Mutating a minibinder against a DUF1318 domain-containing protein

The starting design is a 65-residue minibinder that lays two helices and a strand against a DUF1318 domain-containing protein from Xanthomonadales. All structures and outcomes here are computed predictions, untested by experiment.

Target sequence: MSRSPLRRLLILFALMLPAGCGVGTQNDLRDNALFAYAGAIRWGHIDDAWSMVDPDYAREHPMTALDRERFEQIQVTGYQVKGSEMLSENEMLQLVEIRLINKHTQAERTVQDRQRWRWDPQLRRWWLTTGLPKITAGTT

Starting binder: MKRIKEYLEFREYMKKNIYKILKEAAKKGLKVYFNFKGGNALIPDKKGEEFFKQQFKEFVKKKNQ

A model of the two together, with the target as the first chain:
């Protein structure tokens, strides 16, 4: 009962605004998360990328100082989505090809980043459940 | 969090200006795709990646004026 007058005010307010850019569906929020993550990886803003990683994964695989040093030693020179697939409304796979160069040796590599994302209905956001890209062979 | 918000604002800017951005890229002989269902511009080479990064830098600069 207490929400009826506020609901009417919100409806009137919404009708007086042009398009509401902040209102998004689950799919819009997914696309926003994927774009923001790609940006964080492209620019080497590793803490921004980490903030999008599933808290459960992060608890089991905390980012170490060595991990940070390894990411700091590379520059991303390409981020290309090769394919994506919805496993359900709440879960998706994305295959990304990441080109990178070691800043010190100038060695170039391409890595395949197999991303799994899940919807969190309580927080209304998408989480990356596979962690950061595996930029070192057979190590962390 | 402030930088993630900037990325999302830039995404909206690109969506609203996509034809102009693609036209500018084409004038430079660059291939840039926007894959709306994944939320990413598909940028297949180094020059395209640099063009994309320059668009973001200009967006941030203009927003801060």
């Amino acid at each position: 009962m207490s929400r009826s007058p506020l609901r009417r005010l919100l409806i009137l307010f919404a009708l007086m605004l042009p398009a509401g850019c902040g209102v998004g569906t689950q799919n819009d929020l997914r696309d926003n998360a994927l774009f923001a993550y790609a940006g964080a990886i492209r620019w080497g803003h590793i803490d921004d990328a980490w903030s999008m990683v599933d808290p459960d994964y992060a608890r089991e695989h905390p980012m170490t100082a060595l991990d940070r040093e390894r990411f700091e030693q590379i520059q991303v020179t390409g981020y290309q989505v090769k394919g994506s697939e919805m496993l359900s409304e709440n879960e998706m796979l994305q295959l990304v090809e990441i080109r990178l160069i070691n800043k010190h040796t100038q060695a170039e590599r391409t890595v395949q980043d197999r991303q799994r994302w899940r919807w969190d209905p309580q927080l209304r956001r998408w989480w990356l459940t596979t962690g950061l890209p595996k930029i070192t062979a057979g190590t962390t | 969090m402030k930088r993630i918000k900037e990325y999302l604002e830039f995404r909206e800017y690109m969506k609203k200006n996509i034809y102009k951005i693609l036209k500018e890229a084409a004038k430079k002989g660059l291939k840039v795709y926007f894959n709306f269902k994944g939320g990413n511009a598909l940028i297949p080479d180094k020059k395209g990646e640099e063009f994309f990064k320059q668009q973001f830098k200009e967006f941030v600069k203009k927003k801060n004026q």

The binder's first helix runs along a helical face of the target, placing R3 against target H45 and D48, Y7 over target A36, G39 and A40, and F10 and R11 on target F35. Its second strand makes a backbone hydrogen bond from A41 to target R42. From its second helix, E49 forms a salt bridge with that same arginine, F52 rests on target F35 and R42, and K53, F56 and K57 gather around target W43.

Each trial mutates the parent, meaning the best binder so far.

Trial 1. N35Y+K37S+K57E changes two positions in the first strand and one in the second helix. Binder N35 has no steady partner, K37 grazes target R30 and D31, and K57 leans on target W43. The combination pushes predicted binding upward and becomes the parent. Neither Y35 nor E57 holds a target contact, and S37 only brushes target D31. Elsewhere, binder Y7 gains target W43 and D48, and binder M14 reaches target F35. The benefit may be indirect, through better seating of the first helix, and no single mutation can claim it.

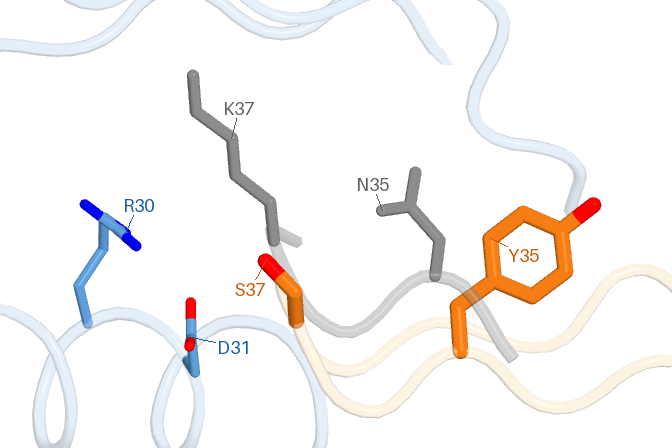
K37S and N35Y with target R30 and D31; old side chains are gray, new ones orange and target residues blue. The close-ups each come from a single predicted structure, whose polar contacts are dashed; the text counts only contacts that most of the models share.

Trial 2. I43F+E49P replaces a loop isoleucine that makes a backbone hydrogen bond with target R99, and the glutamate that pairs with target R42 and lies against G78. The variant is predicted to be a far weaker binder than the parent. The pose shifts, P49 meets target T77, and F43 only skims that residue. Proline removes the salt bridge and can distort a helix, either of which could explain the loss, though I43F may contribute.

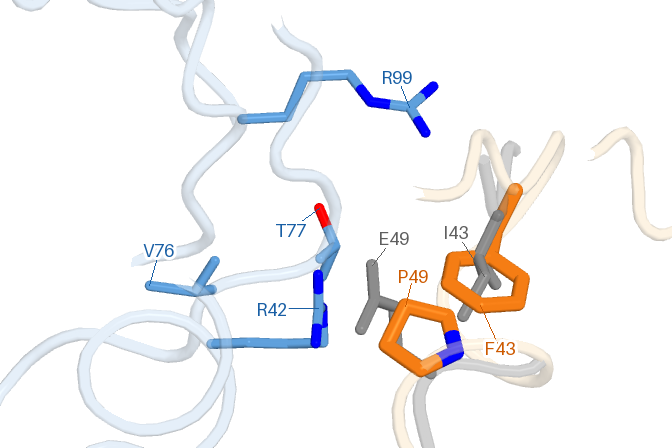
E49P and I43F with target R42, V76, T77 and R99, the old binder laid onto the new pose.

Trial 3. M1F+E49M alters the binder's first residue, which lies on target D47 and S51, and again the glutamate facing target R42. The modelled complex is likely much looser than the parent's. No reliable placement emerges, so there are no new contacts to read. Methionine suits a helix but carries no charge, which hints that the salt bridge matters, although M1F cannot be excluded.

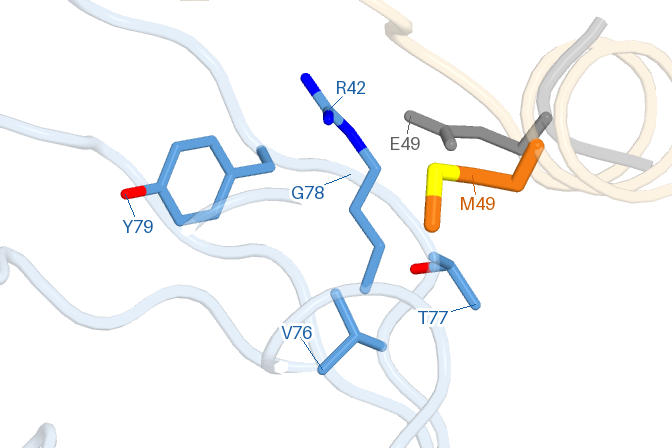
E49M with target R42, V76, T77, G78 and Y79.

Trial 4. Y19P+A41V changes a first-helix tyrosine with no lasting target contact and a strand alanine that just reaches target R42 and Y79. Predicted engagement improves, and both mutations are carried forward. In a shifted pose, V41 sits against target F35 and makes a backbone hydrogen bond to target R42, while P19 stays off the interface. Valine favors strands and offers the aromatic ring more nonpolar surface, so it is a plausible cause, but the proline could also affect how the binder settles.

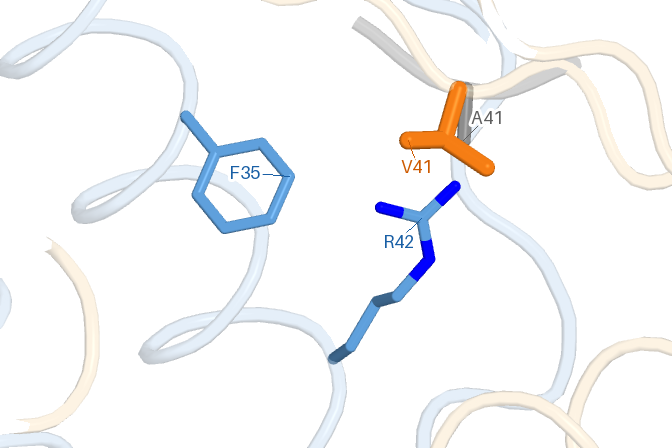
A41V with target F35 and R42, the old binder laid onto the new pose.

Trial 5. L30K replaces a loop leucine that has no stable contact with the target. Against the parent, the variant wins on predicted affinity and takes its place. K30 finds no partner either, but the binder moves and its F36 now meets target F35. Lysine may suit a solvent-facing loop better than leucine; the contacts at this position do not explain the gain.

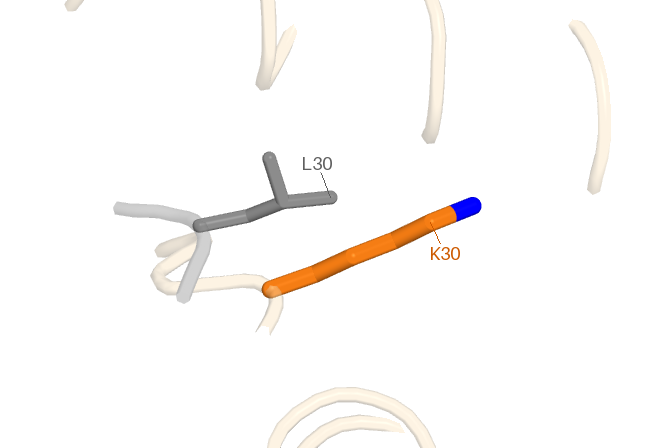
L30K, the old binder laid onto the new pose, with no target residue close enough to draw.

Trial 6. E49A+K53Y changes two second-helix residues. E49 now hydrogen-bonds to the backbone of target Y79 as well as engaging target R42 and G78, and K53 lies along target W43. This binder is a far weaker predicted hit than the parent, with no dependable pose. Alanine can make neither of the glutamate's polar interactions, which fits the earlier losses involving E49, though the bulkier tyrosine may add to the damage.

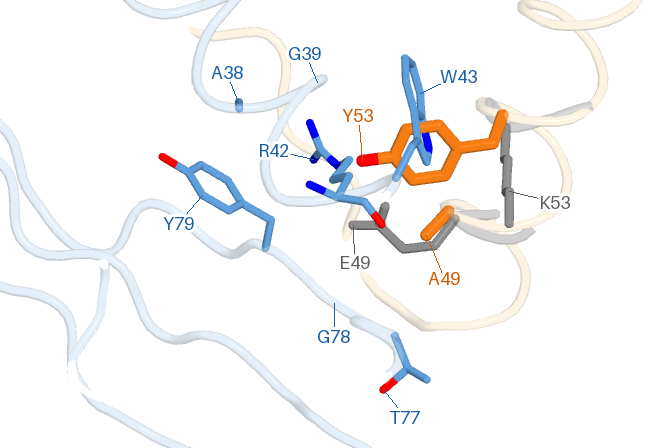
E49A and K53Y laid onto the parent's pose, with target A38, G39, R42, W43, T77, G78 and Y79.

Trial 7. M1N+I18K replaces two hydrophobic residues, at the N-terminus and in the first helix, neither of which holds a target contact in this parent. The pair pushes computed binding upward and is kept. N1 hydrogen-bonds to target D48, K18 stays clear of the target, and binder F36 leaves target F35. The new bond could help, as could shedding hydrophobic surface that the interface does not use; this trial cannot separate them.

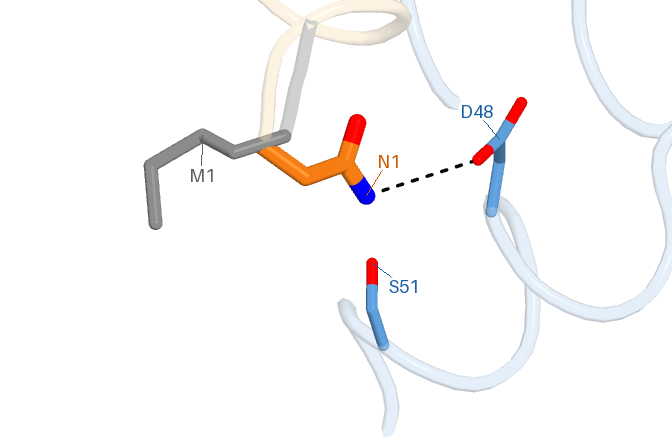
M1N with target D48 and S51.

Trial 8. N1G removes the side chain that hydrogen-bonds to target D48. The variant is predicted to bind about as well as the parent, which stays. G1 has no steady contact, while binder I4 picks up target D48. The hydrogen bond therefore looks dispensable, and the preceding gain may owe more to losing methionine or to I18K.

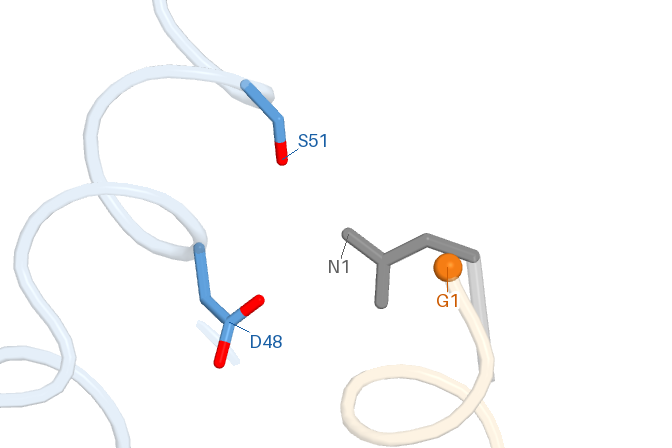
N1G with target D48 and S51.

Trial 9. R3S+Y7M changes two first-helix residues. R3 forms a salt bridge with target D48 and a hydrogen bond with target H45; Y7 hydrogen-bonds to both and covers target A36, G39, A40 and W43. The modelled complex is likely looser than the parent's. S3 still hydrogen-bonds to target D48, and M7 lies across target F35, A36, G39 and W43. Much of the nonpolar cover survives, so the cost probably lies in the lost charge pair and hydrogen bonds, in unknown shares.

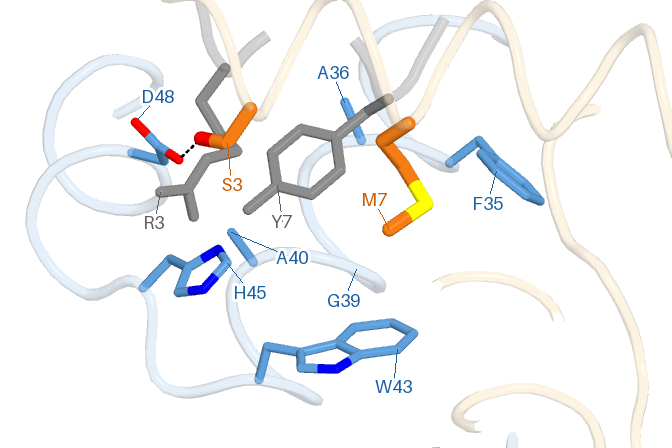
Y7M and R3S with target F35, A36, G39, A40, W43, H45 and D48.

Trial 10. N1H+K53R+F56Y alters the asparagine bonded to target D48 and two residues resting on target W43. The outcome is a large loss in predicted engagement. H1 merely grazes target S51. R53 and Y56 both keep target W43, and R53 bonds to the backbone of target V76, but its positive charge comes close to target R42. The pose shifts, and binder Y7 loses its packing on target W43 and H45. Repulsion between the arginines is a reasonable suspect, though it is not isolated.

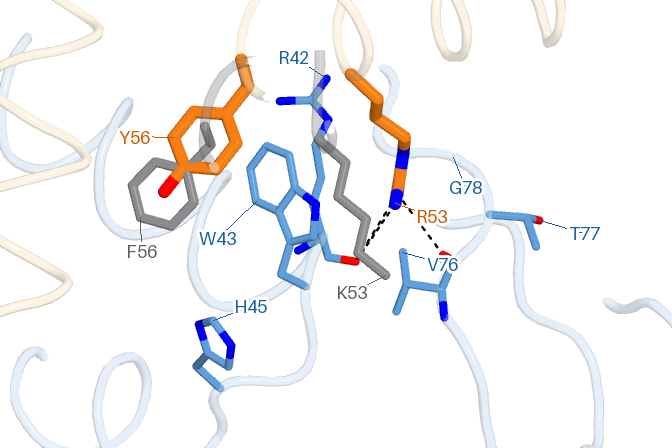
K53R and F56Y with target R42, W43, H45, V76, T77 and G78.

Trial 11. Y7Q+N40D+I43T replaces the tyrosine lying over target A36, G39 and A40, an asparagine that touches target V81 and bonds to Q94, and an isoleucine skimming target R42 and Q80. Against the parent, the variant loses heavily on predicted affinity. In an altered pose, Q7 reaches only target F35 and G39, D40 trades its partners for target F35, and T43 makes only glancing contacts. Losing the ring's broad footprint probably hurts, and an acid beside a nonpolar ring may too.

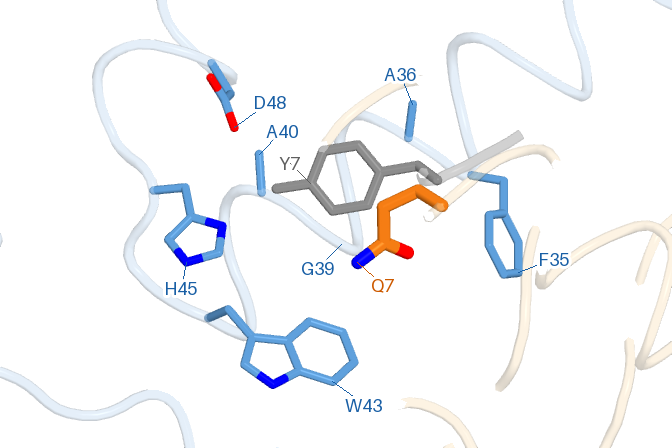
Y7Q with target F35, A36, G39, A40, W43, H45 and D48.

Trial 12. N1M+V41L changes the asparagine bonded to target D48 and the valine on target F35. This binder is a comparable predicted hit, so the parent is retained. M1 has no persistent contact. L41 keeps target F35 and the backbone bond to target R42, and adds packing against target R42 and W43. However, binder R3 and Y7 lose their hydrogen bonds to target H45, so gains and losses may cancel.

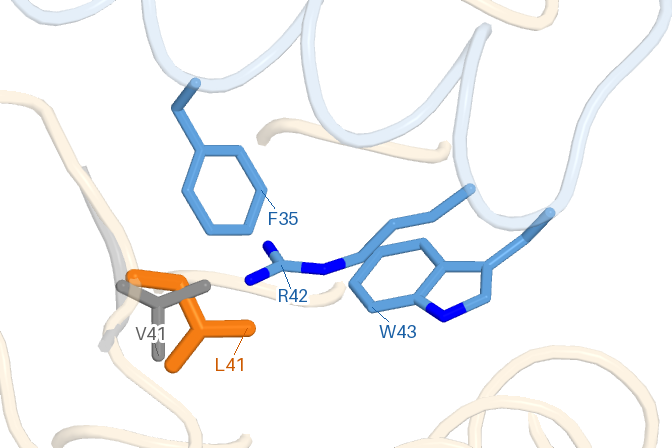
V41L with target F35, R42 and W43.

Trial 13. F10Y adds a hydroxyl to the ring that sits against target F35 and W43. That alone pushes predicted binding sharply downward. Y10 hardly reaches target F35 and no longer meets W43. Nearby, binder I4 leaves target A36, and binder Y7 loses its bond to target D48. This hydrophobic spot apparently has no room or partner for a hydroxyl, and the disturbance seems to spread along the helix.

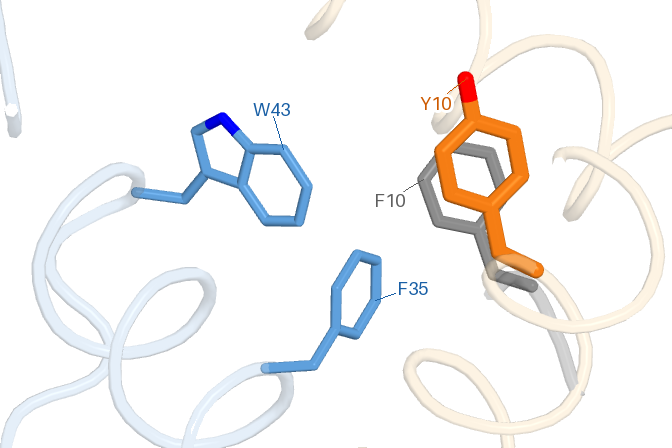
F10Y with target F35 and W43.

Trial 14. R3E+V41T reverses the charge facing target H45 and D48 and puts a hydroxyl on the strand residue touching target F35. The variant is expected to bind far more weakly than the parent, and no trustworthy pose results. Glutamate would presumably repel target D48, and threonine would be a poorer partner for an aromatic ring, but the two effects cannot be disentangled.

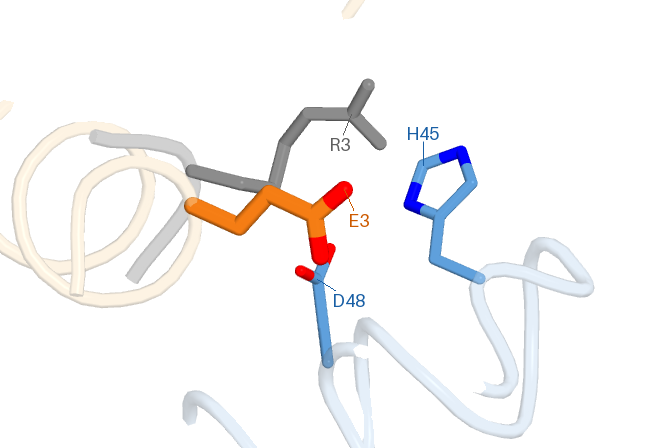
R3E laid onto the parent's pose, with target H45 and D48.

Trial 15. R11H replaces an arginine whose steady contact in the parent is with target F35. The computed complex is likely much looser. H11 touches both target F35 and D31, so its own contacts do not explain the drop. As with F10Y, binder I4 leaves target A36, and binder Y7 loosens its hold on target H45 and D48. The short, rigid ring may seat the helix less well than a flexible arginine.

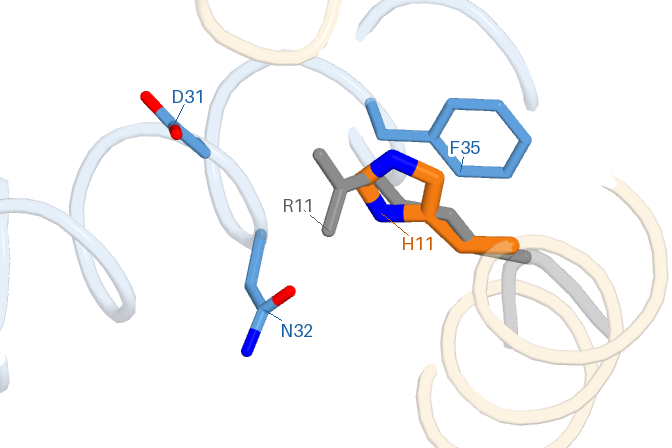
R11H with target D31, N32 and F35.

Trial 16. N1M+K31G changes the asparagine bonded to target D48 and a loop lysine with no regular target partner. Predicted engagement falls, and the parent stands. M1 rests on target D48, G31 remains off the interface, and binder F10 loses target W43. Since N1M is tolerated alongside V41L, extra loop flexibility from glycine is a plausible cause, though the methionine may carry a cost too.

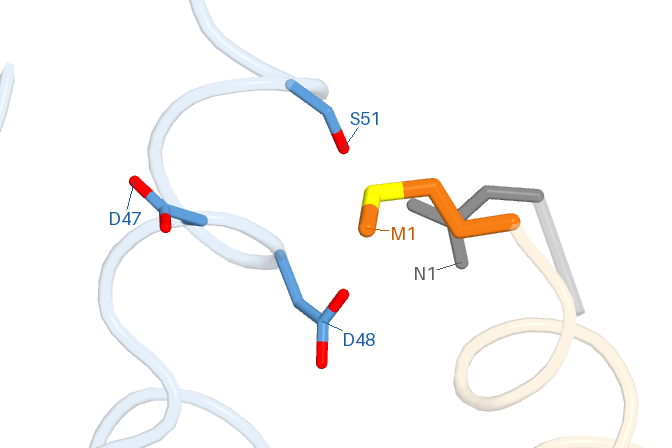
N1M with target D47, D48 and S51.

The best design is the one from trial 7, carrying M1N+I18K+Y19P+L30K+N35Y+K37S+A41V+K57E. It is predicted to bind far better than the starting design, and its interface is modelled with confidence.

Final binder: NKRIKEYLEFREYMKKNKPKILKEAAKKGKKVYFYFSGGNVLIPDKKGEEFFKQQFEEFVKKKNQ

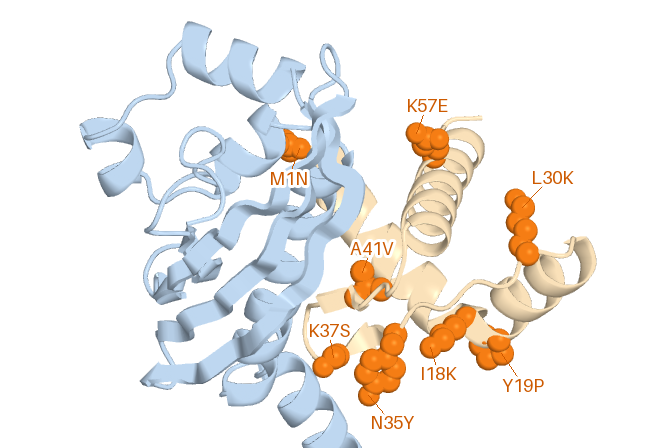
The whole final complex, target pale blue and binder pale orange, with side chains that differ from the start as orange spheres.

The predictions favor a binder that covers target F35 and W43 with nonpolar side chains and meets the nearby charges with their opposites. Binder F10, V41, F52 and F56 supply that cover, helped by the long side chains of R11 and K53; position 41 appears to accept valine or leucine. Binder Y7 lays a flat ring over the small target residues A36, G39 and A40 while hydrogen-bonding to target H45 and D48. Position 3 favors arginine opposite target D48, and position 49 glutamate opposite target R42, although the evidence for positions 3, 7, 41 and 49 comes from combined mutations. Away from the interface, lysine is favored over leucine at position 30, and position 1 can do without a side chain.

The clearest things to avoid are tyrosine at binder position 10 and histidine at 11, each of which alone causes a large predicted loss. With less certainty, the predictions also disfavor removing either salt bridge, giving up the ring at position 7, bringing an arginine close to target R42, and placing glycine at binder position 31.